# Editing a minibinder against an Actinomycetes transcriptional regulator

The surface this binder covers is a largely hydrophobic stretch of helix on a transcriptional regulator from Actinomycetes. Small alanine and glycine residues form a shallow floor between larger leucine, tyrosine and phenylalanine side chains, with a lysine at one end and an arginine at the other. All structures and outcomes here are computed predictions that no experiment has checked.

The target sequence, which may be a single domain of the protein: MIHDLGELGRVGRALNEALELFEGERRRLEELHGPAPYGDSSAGSPMQTMHGIGELSRGVQDALKYLALGAGYIAFGLDKRADHAVSMARRTPVGVPSGVDRMKRPLGEGTVRGLEMIRDLDDFFSDDIGLAVEVALSAPEATYPPSDWSVYHRERPS

The starting design, an 87-residue minibinder: SEKEELKEALKELMEILKEKMPGIELVDQAEEAVKEFIEEDNEEILEEILSYLFDLYFIAKENGEDMKELTEEIKKVIEMIEEMLDQ

Co-folded model of the target and the binder:
Amino acid sequence: MIHDLGELGRVGRALNEALELFEGERRRLEELHGPAPYGDSSAGSPMQTMHGIGELSRGVQDALKYLALGAGYIAFGLDKRADHAVSMARRTPVGVPSGVDRMKRPLGEGTVRGLEMIRDLDDFFSDDIGLAVEVALSAPEATYPPSDWSVYHRERPS
Amino acid sequence: SEKEELKEALKELMEILKEKMPGIELVDQAEEAVKEFIEEDNEEILEEILSYLFDLYFIAKENGEDMKELTEEIKKVIEMIEEMLDQ
């Protein structure tokens, strides 16, 4: 067995919880401001904050899809497909830098809680998403987030 | 055709899932993806459907003998999708 089903299950459960927190936060903003706030595209606006949350949600959903495929392929004895699916899950670009850049400060409670759960998974992902989350949660003010987010994403050979 | 056989199998499976597992969001998500495959003939959605069916298969299997027939029906459709994706 080249993969641990228990580990995939743990990661998937944490990602599902983060997704629910992000989507709950997005719904709360929609109730306050409407689903498509008219005319305001500036960073930190309700529209850009909801778009930022949407970026986080899509990254998590993509990883969850590959995790479900990986676990299923393991259970059905399709090892090469399982290897590929798990690799795709690990390399999923979760949109922490680009999503957080759009958001109003301070970050909403659901966003913070979801990011903390993703931080706890930093040893699963190929990118250093844990560092990106740490910076996003800890930077207090004027220079937040870092001006060069590329330090959190790395290209991998092969 | 193989694709039309899959569309019918998915329609039947979704009716059974809605009856046996009512109110589960995952079943609603699977149904939306299945509708897109059937109505839009969108074969790119098949991996998404497969991911939902794997999750539902594990849920049904963990519920034991009460859902054994459902578990086997999900498995049959999973195998049909895998065969199509191998092409």

The binder meets the target with its third and fourth helices. From helix 3, L50 rests against target L69 and Y73, S51 against K65 and L69, F54 against L69, G72, Y73 and F76, and F58 against A71, G72 and A75. Binder Y57, along with K75 and I78 from helix 4, gathers around target F76, while binder D86 forms a salt bridge with target R81.

Each trial edits the working design, meaning the best design so far, and is compared with it. All edits are to the binder.

## Trial 1: I78->L

The I78->L variant is predicted to be a much worse binder than the working design. In helix 4, I78 lies against target F76, but with leucine there the binder has no reliably predicted position on the target. Leucine is as large and hydrophobic as isoleucine but branches one carbon farther from the backbone, which suggests that shape matters here. The edit is dropped.

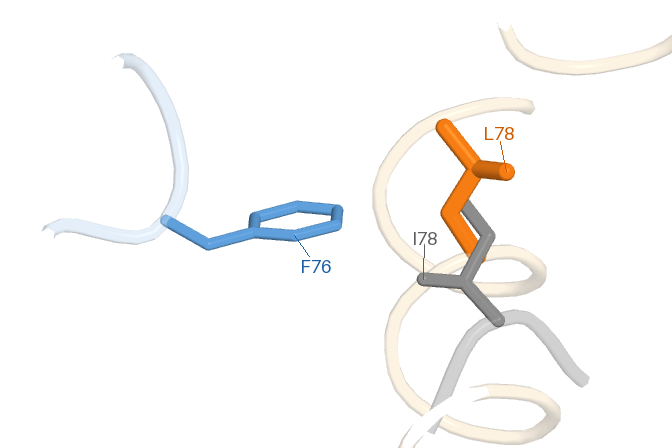
I78->L beside target F76, with the old side chain in gray, the new one in orange and target residues in blue. Only one of the repeated predictions is pictured each time, with dashes for its possible hydrogen bonds; only those that persist from model to model count as bonds in the text.

## Trial 2: I78->M

The predicted affinity of the I78->M variant sinks far below that of the working design. Methionine offers target F76 a flexible, unbranched chain, and again the complex is left uncertain. Both replacements remove the branch next to the backbone, so isoleucine's compact shape may be what fits against the ring. I78 stays.

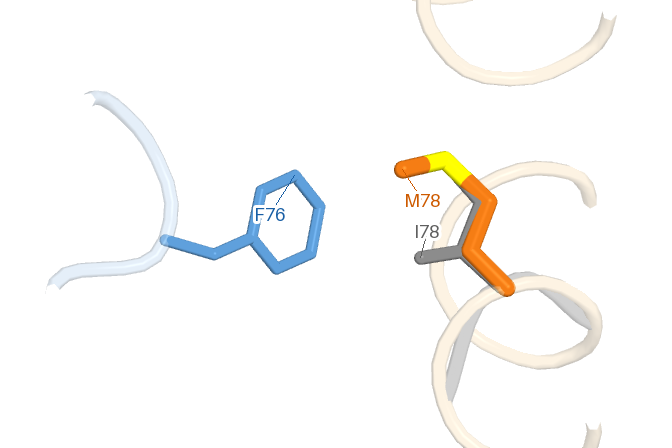
I78->M near target F76, with the variant laid onto the earlier design's pose.

## Trial 3: D86->E

In the prediction, D86->E renders the binder neither more nor less potent at binding the target. Near the end of helix 4, glutamate makes the same salt bridge with target R81 that aspartate does. The charge is preserved, and this peripheral site seems to accommodate the extra methylene. With nothing gained, the working design keeps D86.

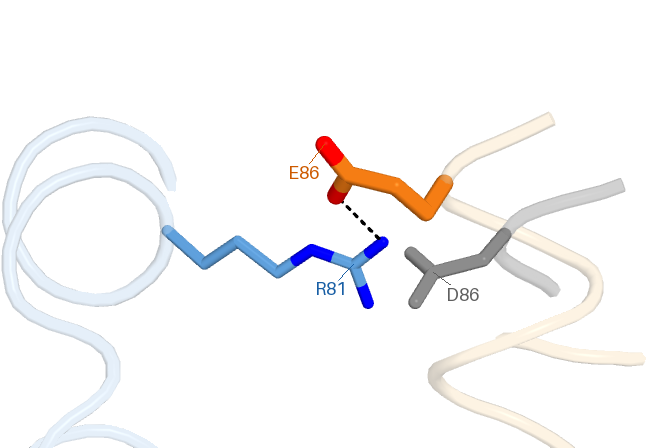
D86->E shown with target R81.

## Trial 4: Y57->M

With Y57->M in place, predicted binding falls sharply. Y57 in helix 3 presses against target F76, whereas the methionine variant yields no dependable bound structure. Methionine is hydrophobic but lacks a broad, rigid face, which may be what the target's ring needs beside it. The edit is discarded.

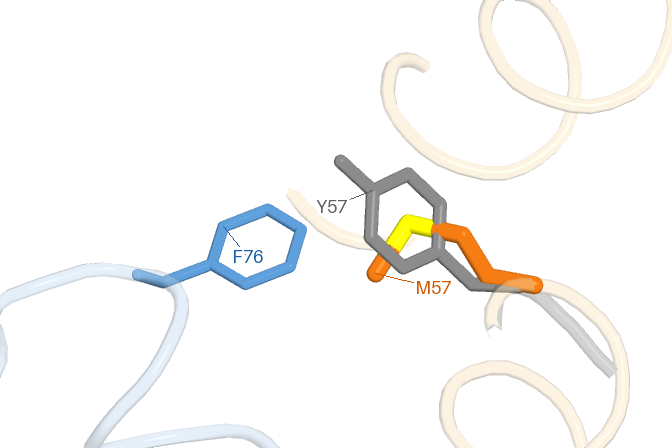
Y57->M near target F76, with the variant superimposed on the earlier design's pose.

## Trial 5: Y57->N

The Y57->N variant is expected to bind far more weakly than the working design. Asparagine is short and polar, with little surface to offer target F76, and the binder's placement becomes unclear. Since a polar and a hydrophobic substitute both fare badly, tyrosine's size and aromatic ring are plausibly what count. Y57 is retained.

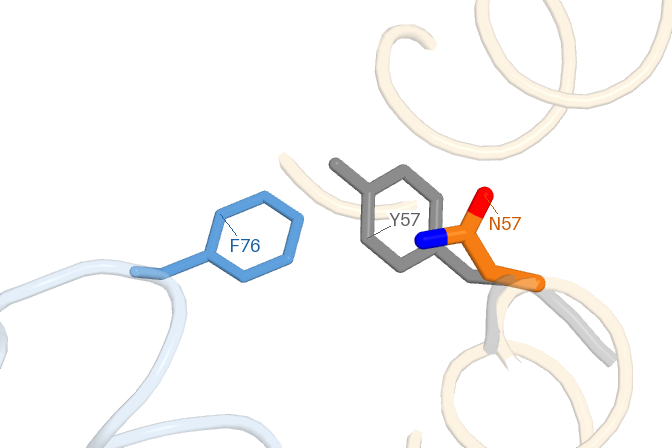
Y57->N near target F76, with the variant placed on the earlier design's pose.

## Trial 6: F58->W

The F58->W variant's computed affinity drops well below the working design's. F58, in helix 3, covers target A71, G72 and A75, whose minimal side chains let a ring lie close to the helix backbone. Tryptophan's larger double ring may not fit that space, though the variant's structure is too uncertain to show a clash. F58 stays.

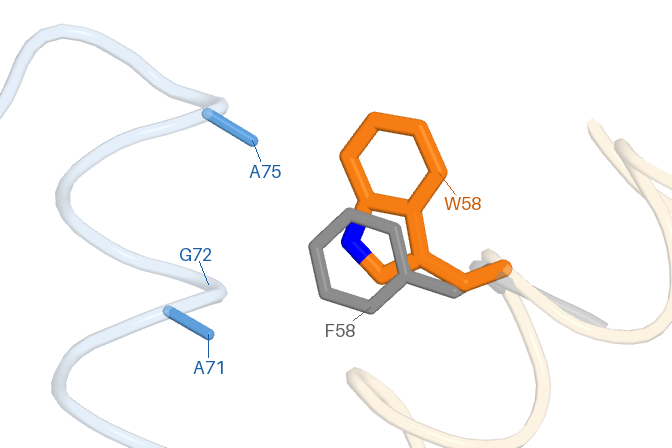
F58->W by target A71, G72 and A75, with the variant overlaid on the earlier design's pose.

## Trial 7: L50->V

L50->V is predicted to make the binder much less potent at binding the target. L50 reaches from helix 3 to target L69 and Y73, and with valine no clear binding arrangement emerges. Valine is shorter and less comfortable in a helix, so it may both fall short of these partners and weaken the structure that presents it. The edit is not kept.

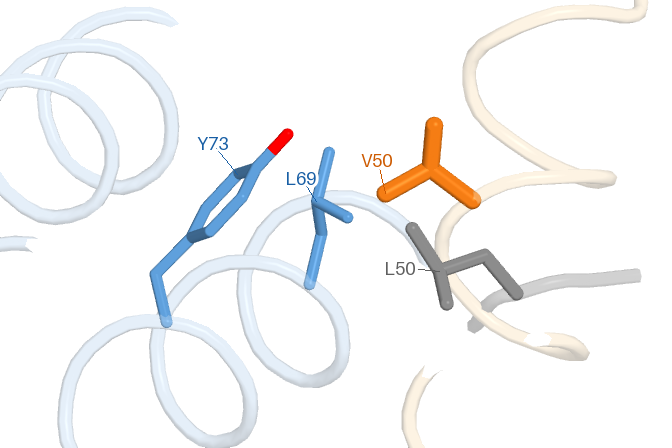
L50->V shown with target L69 and Y73.

## Trial 8: Y57->L/E79->K

With Y57->L/E79->K in place, modelled binding falls steeply. The first edit removes the ring beside target F76, and the second reverses a charge in helix 4 at a position with no persistent target contact. The variant cannot be placed reliably. Losing Y57 would be enough to explain this, given the earlier trials, but the lysine's effect cannot be separated out. Neither edit is kept.

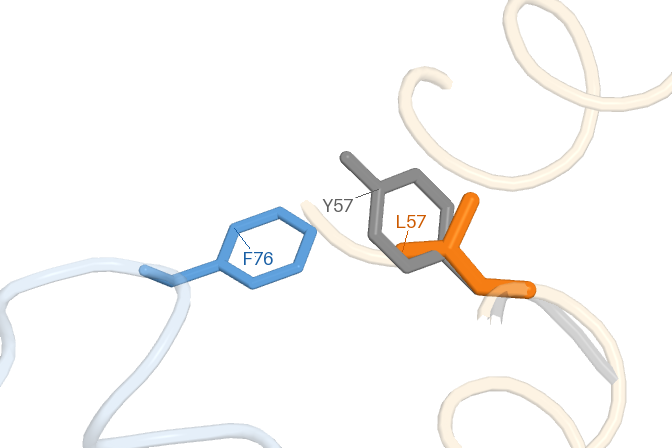
Y57->L near target F76, with the variant laid onto the earlier design's pose.

## Trial 9: I74->L

The I74->L variant is predicted to be a better binder than the working design. Neither isoleucine nor leucine at this helix 4 position touches the target consistently, so the contacts do not explain the gain. Leucine generally favors helices more, and it might steady the segment that carries K75 and I78 to target F76. The variant becomes the working design.

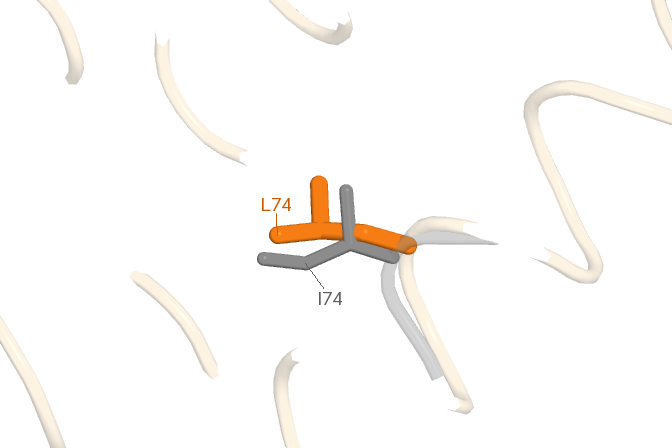
I74->L, with no target residue close enough to be drawn.

## Trial 10: F58->Y

The F58->Y variant's expected affinity lies far below that of the working design. Tyrosine adds only a hydroxyl to the ring covering target A71, G72 and A75, yet the prediction no longer settles on a trustworthy complex. That nonpolar floor has no side chain to hydrogen-bond with a hydroxyl. Together with the tryptophan result, this suggests little tolerance for extra bulk or polarity. F58 is retained.

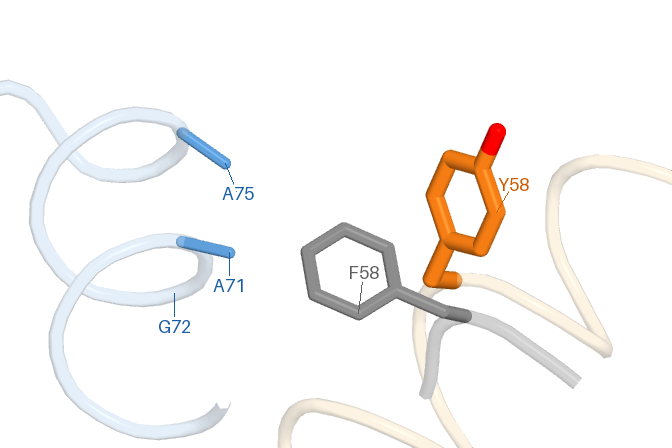
F58->Y shown with target A71, G72 and A75.

## Trial 11: E47->W/F54->Y

E47->W/F54->Y renders the binder far less potent in the prediction. Both positions are in helix 3. E47 only grazes target L69 and Y73, while F54 sits at the center of the interface, against A68, L69, G72, Y73 and F76. The variant has no well-defined bound position. A buried hydroxyl at 54 could be costly, and a tryptophan at 47 could crowd the edge, but neither is tested alone. Both are dropped.

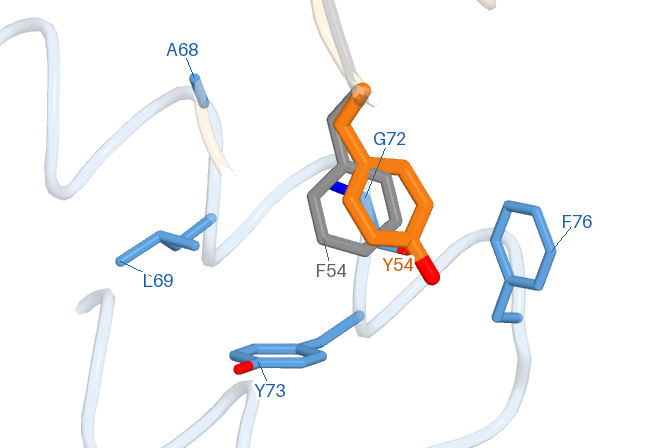
F54->Y among target A68, L69, G72, Y73 and F76, with the variant superimposed on the earlier design's pose.

## Trial 12: Y57->R/F58->A

With Y57->R/F58->A in place, computed binding falls a long way. A flexible, charged arginine replaces the ring next to target F76, and a mere methyl group replaces the ring over A71, G72 and A75. How the variant would sit on the target is unresolved. The lost aromatic surface is a likely cause, although each edit's share is unknown. The working design is unchanged.

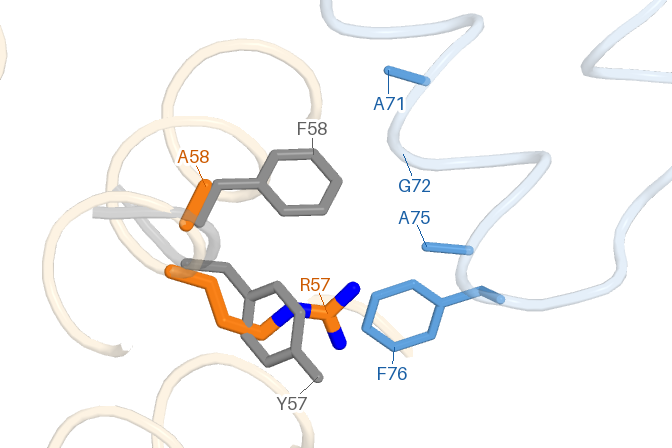
Y57->R/F58->A by target A71, G72, A75 and F76, with the variant placed on the earlier design's pose.

## Trial 13: L50->A

The L50->A variant is modelled as a much weaker binder than the working design. Alanine removes most of the side chain that meets target L69 and Y73, and no credible complex results. Because alanine suits helices well, lost hydrophobic reach explains the valine and alanine results together better than helix stability does. L50 stays.

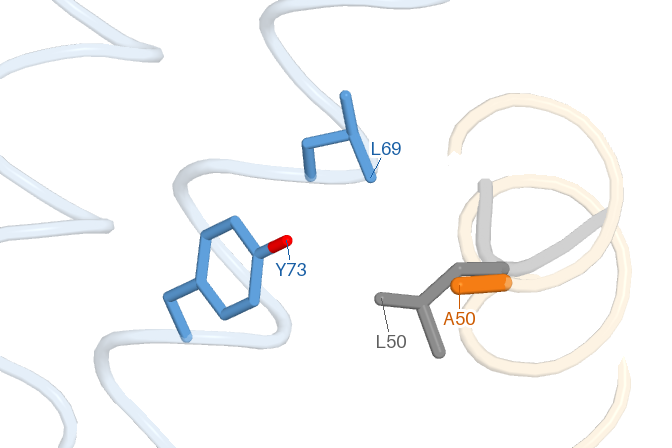
L50->A near target L69 and Y73, with the variant overlaid on the earlier design's pose.

## Trial 14: S51->A/E65->I

The predicted affinity of the S51->A/E65->I variant rises far above the working design's. In helix 3, A51 contacts target K65 and L69 just as serine does. Binder position 65 lies in a loop and has no lasting target contact as either glutamate or isoleucine. Elsewhere, binder T71 and L74 now lie against target F76, while binder E82 loses its contact with target L78.

Alanine may help by removing a hydroxyl beside the hydrophobic L69 and by stabilizing the helix. The loop edit could instead influence how helix 4 sits. Neither can be credited alone, and both enter the working design.

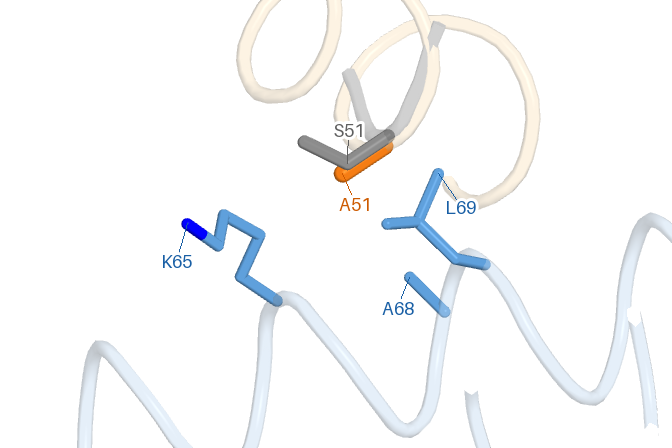
S51->A shown with target K65, A68 and L69.

## Trial 15: A51->L/L74->N

A51->L/L74->N is expected to leave the binder much less potent. L51 touches target A68 and L69 instead of K65 and L69, and binder F54 loses its contact with A68. N74 still meets target F76, but with a polar amide in place of a hydrophobic chain. Binder E47 gains a salt bridge with target K65, which evidently does not compensate. Crowding at 51, polarity at 74 or both could be responsible. Neither edit is carried forward.

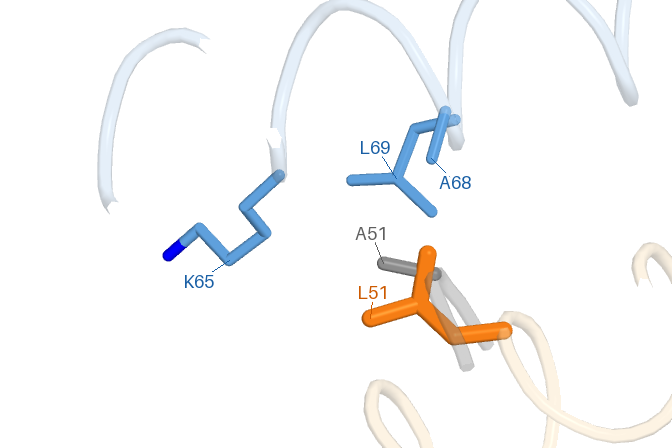
A51->L shown with target K65, A68 and L69.

## Trial 16: E48->R

With E48->R in place, predicted binding stays about level. This helix 3 position only brushes target K65, whichever charge it carries. The neighboring binder residue E47 gains a salt bridge with K65, but without an overall benefit, perhaps because water competes for charges at the interface rim. The working design keeps E48.

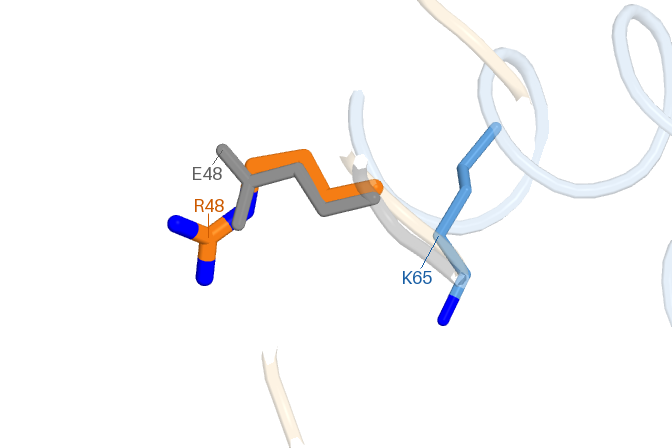
E48->R shown with target K65.

## Trial 17: A51->E

The A51->E variant is predicted to be a far poorer binder than the working design. Glutamate might seem a natural partner for target K65, but it touches that residue without forming a salt bridge and gives up the contact with L69. Binder F54 also loses target A68, as it does in the variant carrying L51. The shared loss suggests that a larger side chain at 51 disturbs the close fit of helix 3. A51 stays.

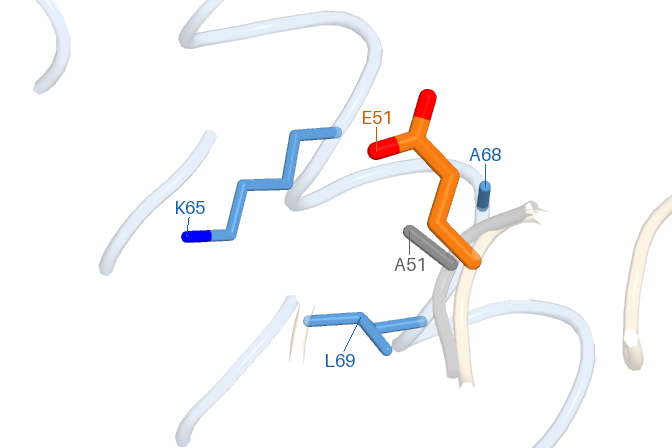
A51->E shown with target K65, A68 and L69.

## The final design

The best design overall carries S51->A/E65->I/I74->L. It is predicted to bind far better than the starting design, and its interface is modelled with confidence.

Its sequence: SEKEELKEALKELMEILKEKMPGIELVDQAEEAVKEFIEEDNEEILEEILAYLFDLYFIAKENGIDMKELTEELKKVIEMIEEMLDQ

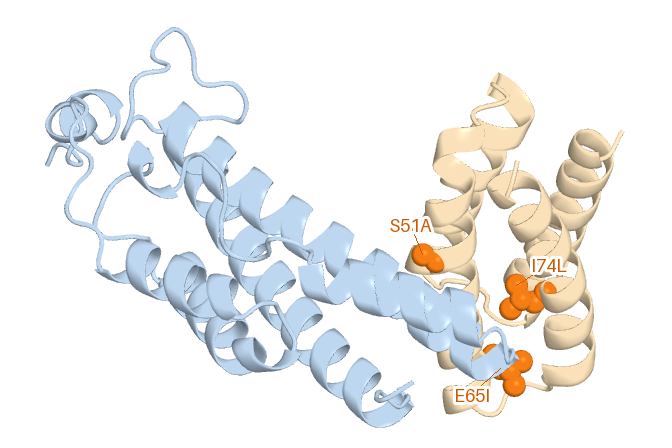
The whole final complex, with the target in pale blue, the binder in pale orange and the side chains that differ from the start as orange spheres.

## What this target wants from a binder

The predictions favor a closely fitted hydrophobic face on helix 3. Binder L50 supplies the reach to target L69 and Y73, F54 lies centrally over G72, and F58 covers A71, G72 and A75 with a plain phenyl ring. Position 51 does best small and nonpolar, as alanine, although its gain comes jointly with I65 in the loop.

Around target F76, the predictions favor an aromatic Y57 and a beta-branched I78, accompanied by T71, L74 and K75. At the edge, binder E82 and D86 form salt bridges with target R81, and E82 also hydrogen-bonds to target Y73. The rim positions tested alone are more forgiving, accepting either acid at 86 and either charge at 48.

The changes to avoid, by these predictions, are shortening L50, putting a long or charged side chain at 51, removing the ring at 57, enlarging the ring at 58 and reshaping I78. Tyrosine at 54 and asparagine at 74 are also suspect, though each appears only alongside another edit. Overall, the modelled interface rewards exact nonpolar shape more than added salt bridges.